Fitting a helical minibinder to a putative adhesin

How can a small helical protein hold on to a surface of strands and loops where polar and nonpolar groups lie side by side? This site on a putative adhesin from Micrococcales is rich in asparagine, serine, threonine and valine. A binder has to cover nonpolar surface while compensating the polar groups it cuts off from water.

Target sequence: MTQEWSIEGPRVLDIGGEGERVDALTVMVVGGRVDVVTHDDSPTARLEVTSVEGLPVRVRYDGSTLTVTHGKDDDHSVIEMIKRTVESFGRNKVVLSLSVPEGATTSVSTVSATGLVSGVRAKVSANTVSGRMTLSDLRGPLEVNTVSGAVDCTDVEGALSVNGVSGAVTVQAGRLPSAEVNTVSGDIALDLLDGRCRVESNSVSGDVTVRAPLLGYDVEGHTATGQVVVDGRQLSAGGRRGGFGFGRGGQLVEGDGELRVRASAVSGSIVVLRSSARVDGAGAPQDAPAPQDARGPQDAQDAQDAHDGEEGR

Starting binder, 68 residues: SPLKRAAKKVIGILKEFVAIADMSDEEEREAFAQLDEIERMVDNGEGTVREIFQMLEDFQAEFVRLKT

Co-folded model of the target and the binder:
């Protein structure tokens, strides 16, 4: 049975129960703040709306999927049409929080609102135009799409897909079997706890950094004018030796290649860093790959391979 | 190419936000028209990757200005 609510001010709703579980959450808002957290002891969701500016918040539950939307009213009355026209200039802001079952697939989309999503044990999709998104304690596939908003992920496990334009995306304490990262000018940083990861990365001017336990690695990167640095070794031994006429890069293989990186840039840099051996929680300064002028005795530079069409996951 | 695929994902997201944004019918039509033009360029291989993403950044800047 489908239930709908129109919320114009502070309100608390409990959704689901009586044989119905919230299996999926979709949130689409313009401005304000959205917090999504989870629980493991109830099939129901709780929505708390703290404030509403502009149009009402629409809530819909169809017995499985909970949909929360703010920023558009599908009521076509003449009075509502006139009111909407007067209020078209950025007045839609909401402050709300949701607690959903941890197994609910979760999609949160914002224009400028700040978002937080924590504790989900299913697929998460986080989308923003300019809002800041904080994603933590997630287990399952994670898709992030941003135009200019910054996205911070912490303690996330599962396949990662990032598509961005100018927003920075940072992952800390990641356990990513795979990561596909595409950005124009935003910087992407992946700090991984598990050194078994396949990373595919494409950028124009943004920098891409992967920090991981380097059990073994197979890193191939290329950039026209930036730098490719792997475990403190710069792979910019000249464009002609770098391969395909793009200038800089190459491939460096150690051990069994447990970390596989395929990365391309135009002017951005590609950096692969070894995790610090001192990780006892002190936050102490780390040994950076500072001596980039130092070359190891290993000098087996090879042709660079673009990773378009890379597949196998 | 992966960056062209990323551009289409960004276009899709922006279209979803235009659909929910509180703007006049004329503003909405113009916004969709701009996004449709950028998408046609991507589909037809017109423009460089940098040009496509610059158009998307320009659109996003105008869109956020209208909604803030």
């Amino acid at each position: 049975m489908t239930q709908e609510w129109s919320i114009e001010g502070p309100r608390v709703l409990d959704i689901g129960g009586e044989g119905e579980r919230v299996d999926a959450l979709t949130v689409m808002v313009v401005g304000g703040r959205v917090d999504v957290v989870t629980h493991d002891d109830s099939p129901t969701a709780r929505l708390e709306v703290t404030s509403v500016e502009g149009l009402p918040v629409r809530v819909r539950y169809d017995g499985s999927t909970l949909t929360v939307t703010h920023g558009k009213d599908d009521d076509h009355s003449v009075i509502e049409m006139i009111k909407r026209t007067v209020e078209s200039f950025g007045r839609n802001k909401v402050v709300l929080s949701l607690s959903v079952p941890e197994g609910a697939t979760t999609s949160v989309s914002t224009v400028s609102a700040t978002g937080l999503v924590s504790g989900v044990r299913a697929k998460v999709s986080a989308n923003t135009v300019s809002g800041r998104m904080t994603l933590s304690d997630l287990r399952g596939p994670l898709e992030v799409n941003t135009v200019s908003g910054a996205v911070d992920c912490t303690d996330v496990e599962g396949a990662l897909s990032v598509n961005g334009v100018s927003g920075a995306v940072t992952v800390q304490a990641g356990r990513l079997p795979s990561a596909e990262v595409n950005t124009v000018s935003g910087d992407i940083a992946l700090d991984l706890l598990d050194g078994r990861c396949r990373v595919e990365s494409n950028s124009v001017s943004g920098d891409v950094t992967v920090r991981a336990p380097l059990l073994g690695y197979d890193v191939e990167g290329h950039t026209a004018t930036g730098q490719v640095v792997v475990d403190g070794r710069q792979l910019s031994a000249g464009g002609r030796r770098g391969g395909f006429g793009f200038g800089r890069g190459g491939q460096l293989v150690e051990g069994d290649g447990e970390l596989r990186v395929r990365a391309s840039a135009v002017s951005g840099s590609i950096v692969v860093l070894r995790s610090s051996a001192r990780v006892d929680g002190a936050g102490a300064p780390q040994d950076a790959p500072a001596p980039q002028d130092a070359r190891g005795p290993q000098d087996a530079q090879d042709a660079q391979d673009a990773h378009d069409g890379e597949e196998g996951r | 190419s992966p960056l062209k695929r990323a551009a289409k994902k960004v276009i899709g997201i922006l279209k979803e936000f235009v659909a929910i944004a509180d703007m006049s019918d004329e503003e909405e039509r113009e916004a969709f028209a701009q996004l449709d033009e950028i998408e046609r360029m991507v589909d037809n291989g017109e423009g460089t990757v940098r040009e496509i993403f610059q158009m998307l950044e320009d659109f996003q800047a105008e869109f956020v200005r209208l909604k803030t």

All structures and outcomes here come from comparing computed models, and none is measured. Each round is judged against the parent sequence, meaning the best design up to that point.

Round 1. Is predicted binding to the target lower or higher after D22T/M23V?

Result: Neither; it is essentially the same. Binder loop residues Asp22 and Met23 only graze the target. After the mutations the pose shifts, Thr22 brushes target Gly71 and Lys72, and Val23 has no lasting partner. Helix 1 gains some contacts and loses others, which may balance out. The parent sequence stays.

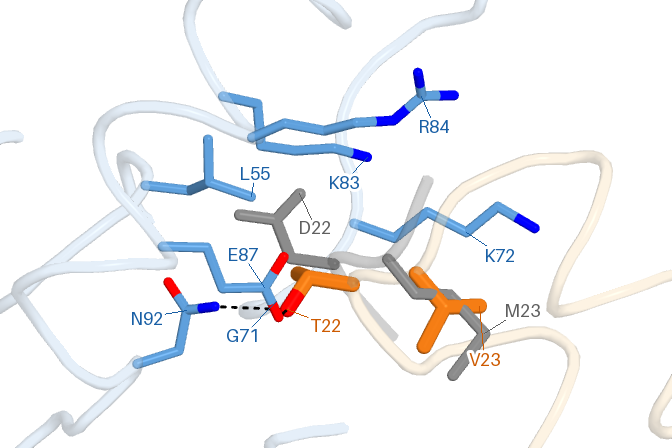
D22T/M23V, with old side chains in gray, new ones in orange and target residues, including Gly71, Lys72 and Arg84, in blue. In every panel, a dashed line is a polar contact in that particular model; the text goes by what most predictions agree on, which may be fewer bonds.

Round 2. If the I13E/T68E variant were made, would it be expected to lose grip on the target?

Result: Yes, its predicted grip loosens. Binder Ile13, in helix 1, rests against target Asn127 and Asn145, while the binder's terminal Thr68 makes no steady contact. The variant cannot be placed reliably, so its contacts are unknown. A charge at the packed position 13 is the likelier cause, although the pair does not isolate it. Neither mutation is kept.

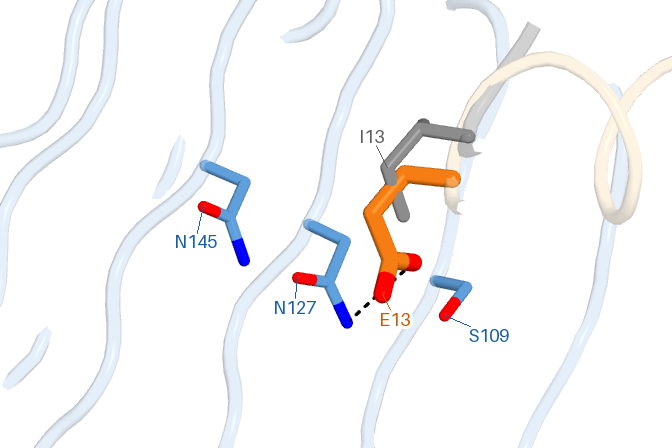
I13E with target Ser109, Asn127 and Asn145.

Round 3. Is the I20D variant predicted to be a poorer binder than the parent sequence?

Result: Yes, a poorer one, and it is dropped. In helix 1, binder Ile20 lies against target Met28 and makes a backbone-to-backbone hydrogen bond with target Lys72. No dependable pose emerges with aspartate. Its short, charged side chain is a poor partner for methionine, and losing that packing may also unsettle the backbone bond.

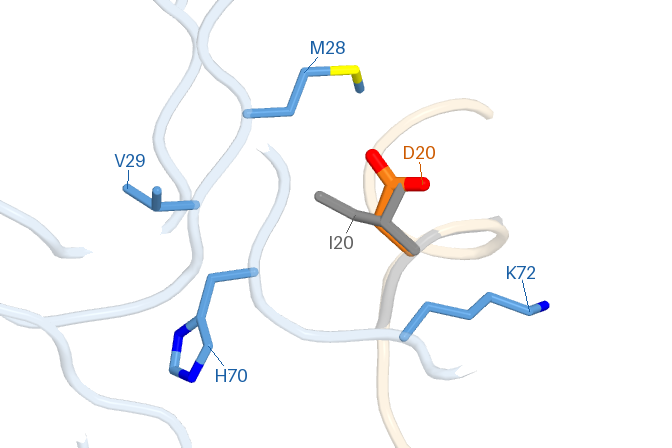
I20D laid onto the parent's pose, with target Met28, Val29, His70 and Lys72.

Round 4. Does V10L lower or raise predicted binding?

Result: Neither; it is about the same. Binder Val10, in helix 1, touches target Val165. The longer leucine reaches target Asn163 and Gly164 instead, and binder Phe53 also loses touch with Val165. This looks like an even trade, and the parent sequence is unchanged.

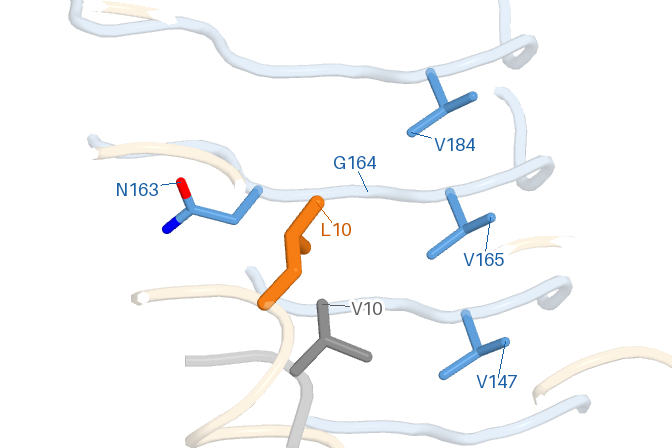
V10L with target Asn163, Gly164 and Val165.

Round 5. Would the A19L variant lose grip in the model?

Result: No, its predicted grip stays the same. Position 19 in the binder's helix 1 only skims target Lys72 with either side chain, so the added bulk probably finds little to cover. Nearby, binder Phe17 picks up target Thr128 while binder Ile13 loses target Asn127. The mutation is not carried forward.

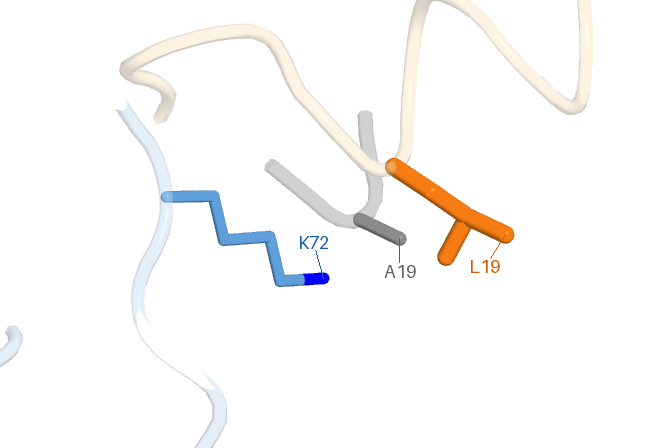
A19L with target Lys72.

Round 6. Is F17D/A19L modelled as a poorer binder than the parent sequence?

Result: Yes, it is poorer, and it is set aside. The ring of binder Phe17, in helix 1, covers target Ser109, Thr110, Val111 and Val129, whereas the variant has no trustworthy pose. Since A19L alone is neutral, F17D is the probable cause. A small carboxylate is a poor substitute for a broad nonpolar face lying on valines.

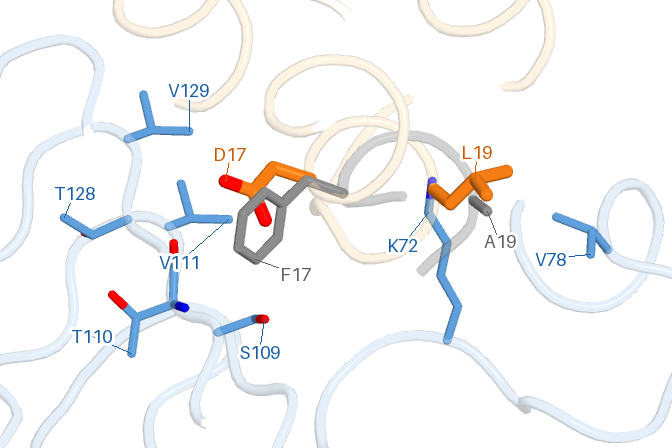
F17D/A19L with target Lys72, Ser109, Thr110, Val111 and Val129.

Round 7. Is computed binding lower or higher after T68S?

Result: Neither; it is essentially unchanged. The binder's last residue has no stable target contact as threonine or serine, so the missing methyl group seems unimportant. A hydrogen bond appears between binder Asp22 and target Ser88 without evident benefit. The parent sequence keeps Thr68.

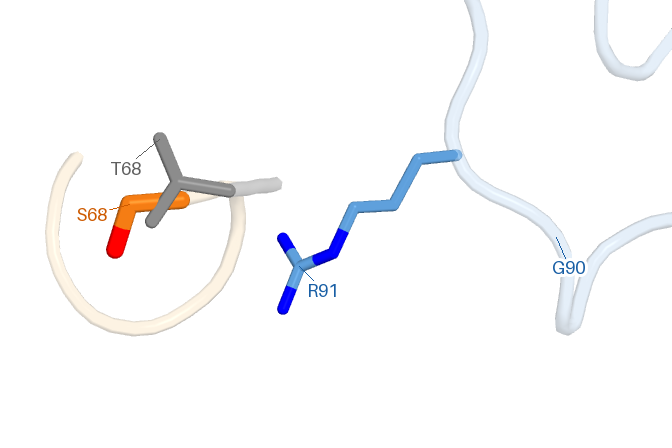
T68S with target Gly90 and Arg91.

Round 8. If E28D were made, would the binder be expected to lose grip?

Result: No, its predicted grip holds. Binder Glu28, in helix 2, forms a salt bridge with target Lys72. The shorter aspartate keeps the charge but makes no steady contact, suggesting that the direct bridge is dispensable here. With nothing gained, Glu28 stays.

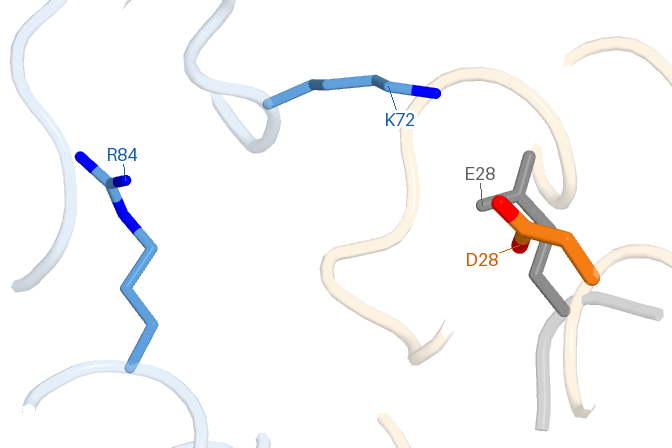
E28D with target Lys72 and Arg84.

Round 9. Is the K67V variant predicted to bind more poorly than the parent sequence?

Result: No, it is predicted to bind better. In helix 3, binder Lys67 just reaches target Val30, and the new valine lightly touches both Val30 and Val111. Such faint contacts explain little, though a compact nonpolar group may suit these target valines better than a long, charged one. K67V enters the parent sequence.

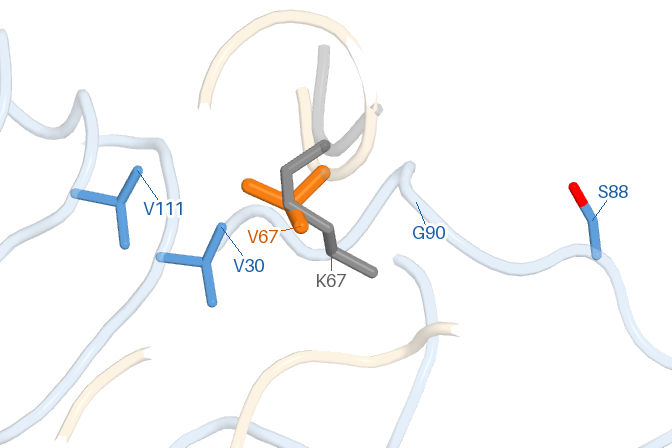
K67V with target Val30, Ser88, Gly90 and Val111.

Round 10. With K67V in place, is predicted binding lower or higher after V10L?

Result: Higher. Binder position 10 exchanges target Val165 for Asn145. Along the same helix, binder Leu3 gains target Asn182 and binder Lys9 gains Asn145, which suggests that helix 1 settles more snugly on the strands. The same mutation is neutral in round 4, so its value appears to depend on the surrounding sequence, though the contacts do not show how position 67 would matter. V10L is carried forward.

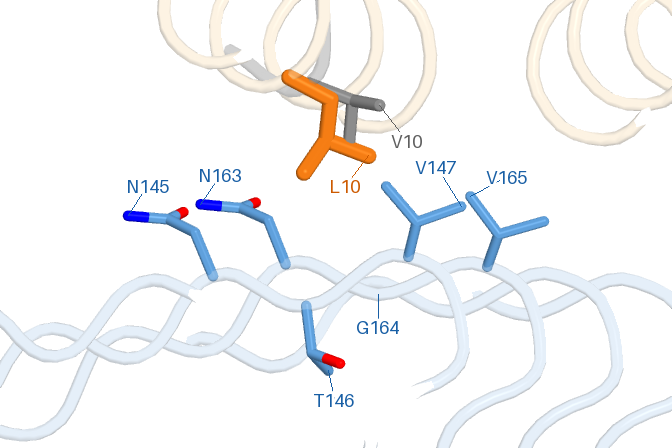
V10L with target Asn145, Thr146, Gly164 and Val165.

Round 11. Would the A6N/S24L variant be expected to lose grip?

Result: Yes, its modelled grip loosens. Binder Ala6, in helix 1, fits against target Asn163 and Asn182. Asparagine keeps those contacts and adds hydrogen bonds to the backbone of target Gly164 and Asn182, but binder Leu3 loses Asn182. In the binder's loop, Leu24 gives up the contact that Ser24 makes with target Phe89. Either mutation could be responsible, and extra hydrogen bonds evidently do not ensure a gain. Both are discarded.

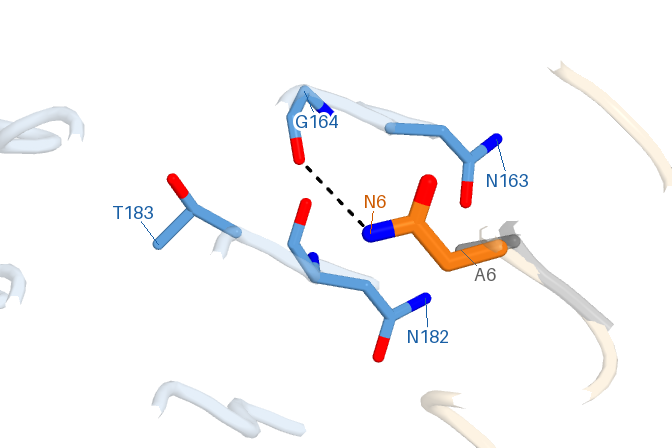
A6N with target Asn163, Gly164, Asn182 and Thr183.

Round 12. Is V64Q a poorer binder than the parent sequence in the prediction?

Result: Yes, a far poorer one. Binder Val64, in helix 3, sits against target Val129. Glutamine instead hydrogen-bonds to target Ser130, and binder Leu14 also loses Val129. A longer, polar side chain plausibly disrupts the nonpolar cluster around that valine, at a cost the new bond cannot repay. Val64 stays.

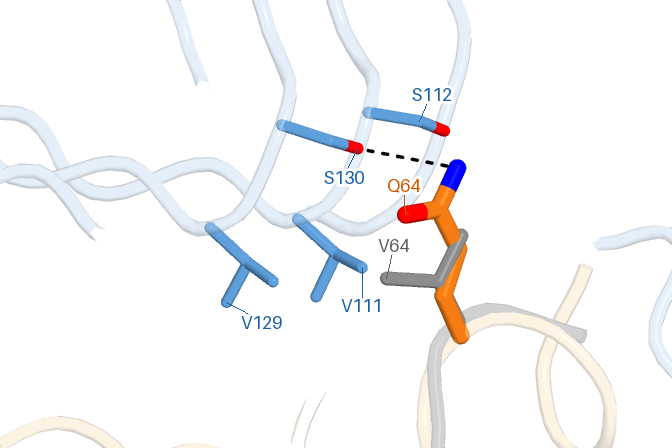
V64Q with target Val111, Ser112, Val129 and Ser130.

Round 13. Does predicted binding fall or rise after E28A?

Result: It falls. Alanine removes the binder's salt bridge to target Lys72, and a new backbone hydrogen bond between binder Thr68 and target Arg91 does not compensate. Aspartate also loses the bridge in round 8, yet without penalty. The negative charge may therefore matter more than direct pairing, although the two rounds have different parents. Glu28 is retained.

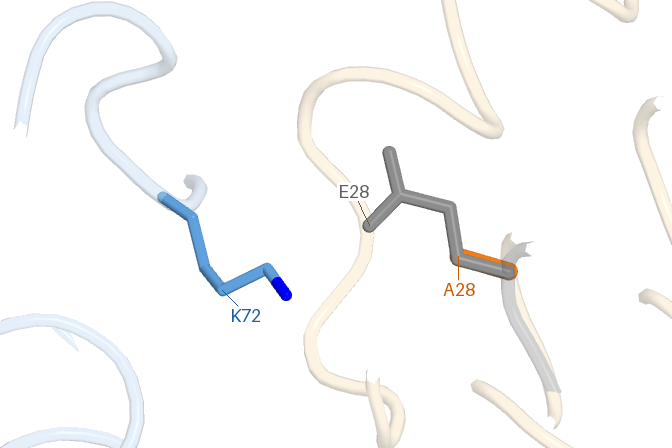
E28A with target Lys72.

Round 14. If F53G/L56I were made, would its predicted grip loosen?

Result: No, it is predicted to tighten greatly. In helix 3, binder Phe53 leans on target Val165 and Val184, while binder Leu56 has no steady partner. Afterwards Gly53 hardly reaches those valines, but Ile56 nestles against target Val147 and Val165. Binder Val49 gains target Val204 and binder Leu10 gains target Thr146, although binder Val64 loses target Val129. Removing the ring may let the helix settle along the valines as isoleucine fills in, but neither mutation can be credited alone. Both are kept.

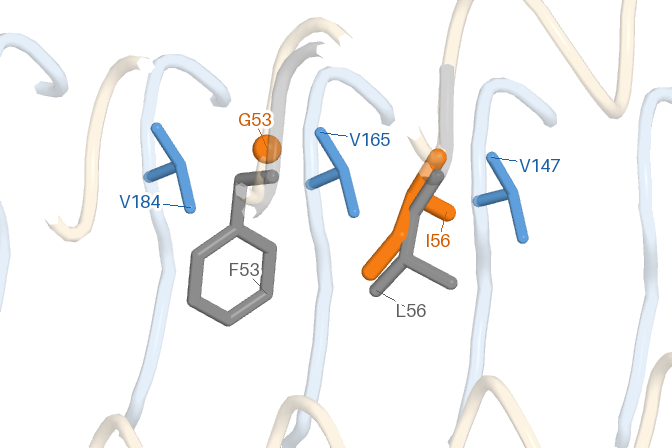
F53G/L56I with target Val147, Val165 and Val184.

The best design overall carries V10L/F53G/L56I/K67V. It is predicted to bind far better than the start, with a confidently modelled interface.

Final sequence: SPLKRAAKKLIGILKEFVAIADMSDEEEREAFAQLDEIERMVDNGEGTVREIGQMIEDFQAEFVRLVT

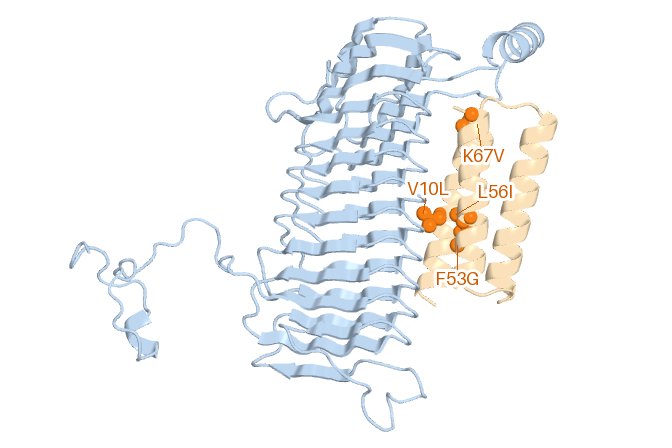
The whole final complex, with the target in pale blue, the binder in pale orange and side chains that differ from the start as orange spheres.

For this target, the predictions favor nonpolar side chains on helix 1: Leu10 and Ile13 over the strands around target Asn145, Leu14 and the aromatic Phe17 at target Val129, and Ile20 on target Met28. Helix 3 follows the target's loop valines with the branched Val49, Ile56 and Val67, joined by Phe63 and Gln60, which also hydrogen-bonds to target Ser148. Glycine at binder position 53 is favored together with Ile56, and valine is strongly preferred to glutamine at 64.

Around this core, binder Arg5 and Lys9 pair with target Glu180 and Glu143, though neither is varied here, and the predictions favor an acidic residue at binder position 28 near target Lys72. They argue against acidic residues at binder positions 17 and 20, and probably 13, and against giving up close packing for the sake of an extra hydrogen bond.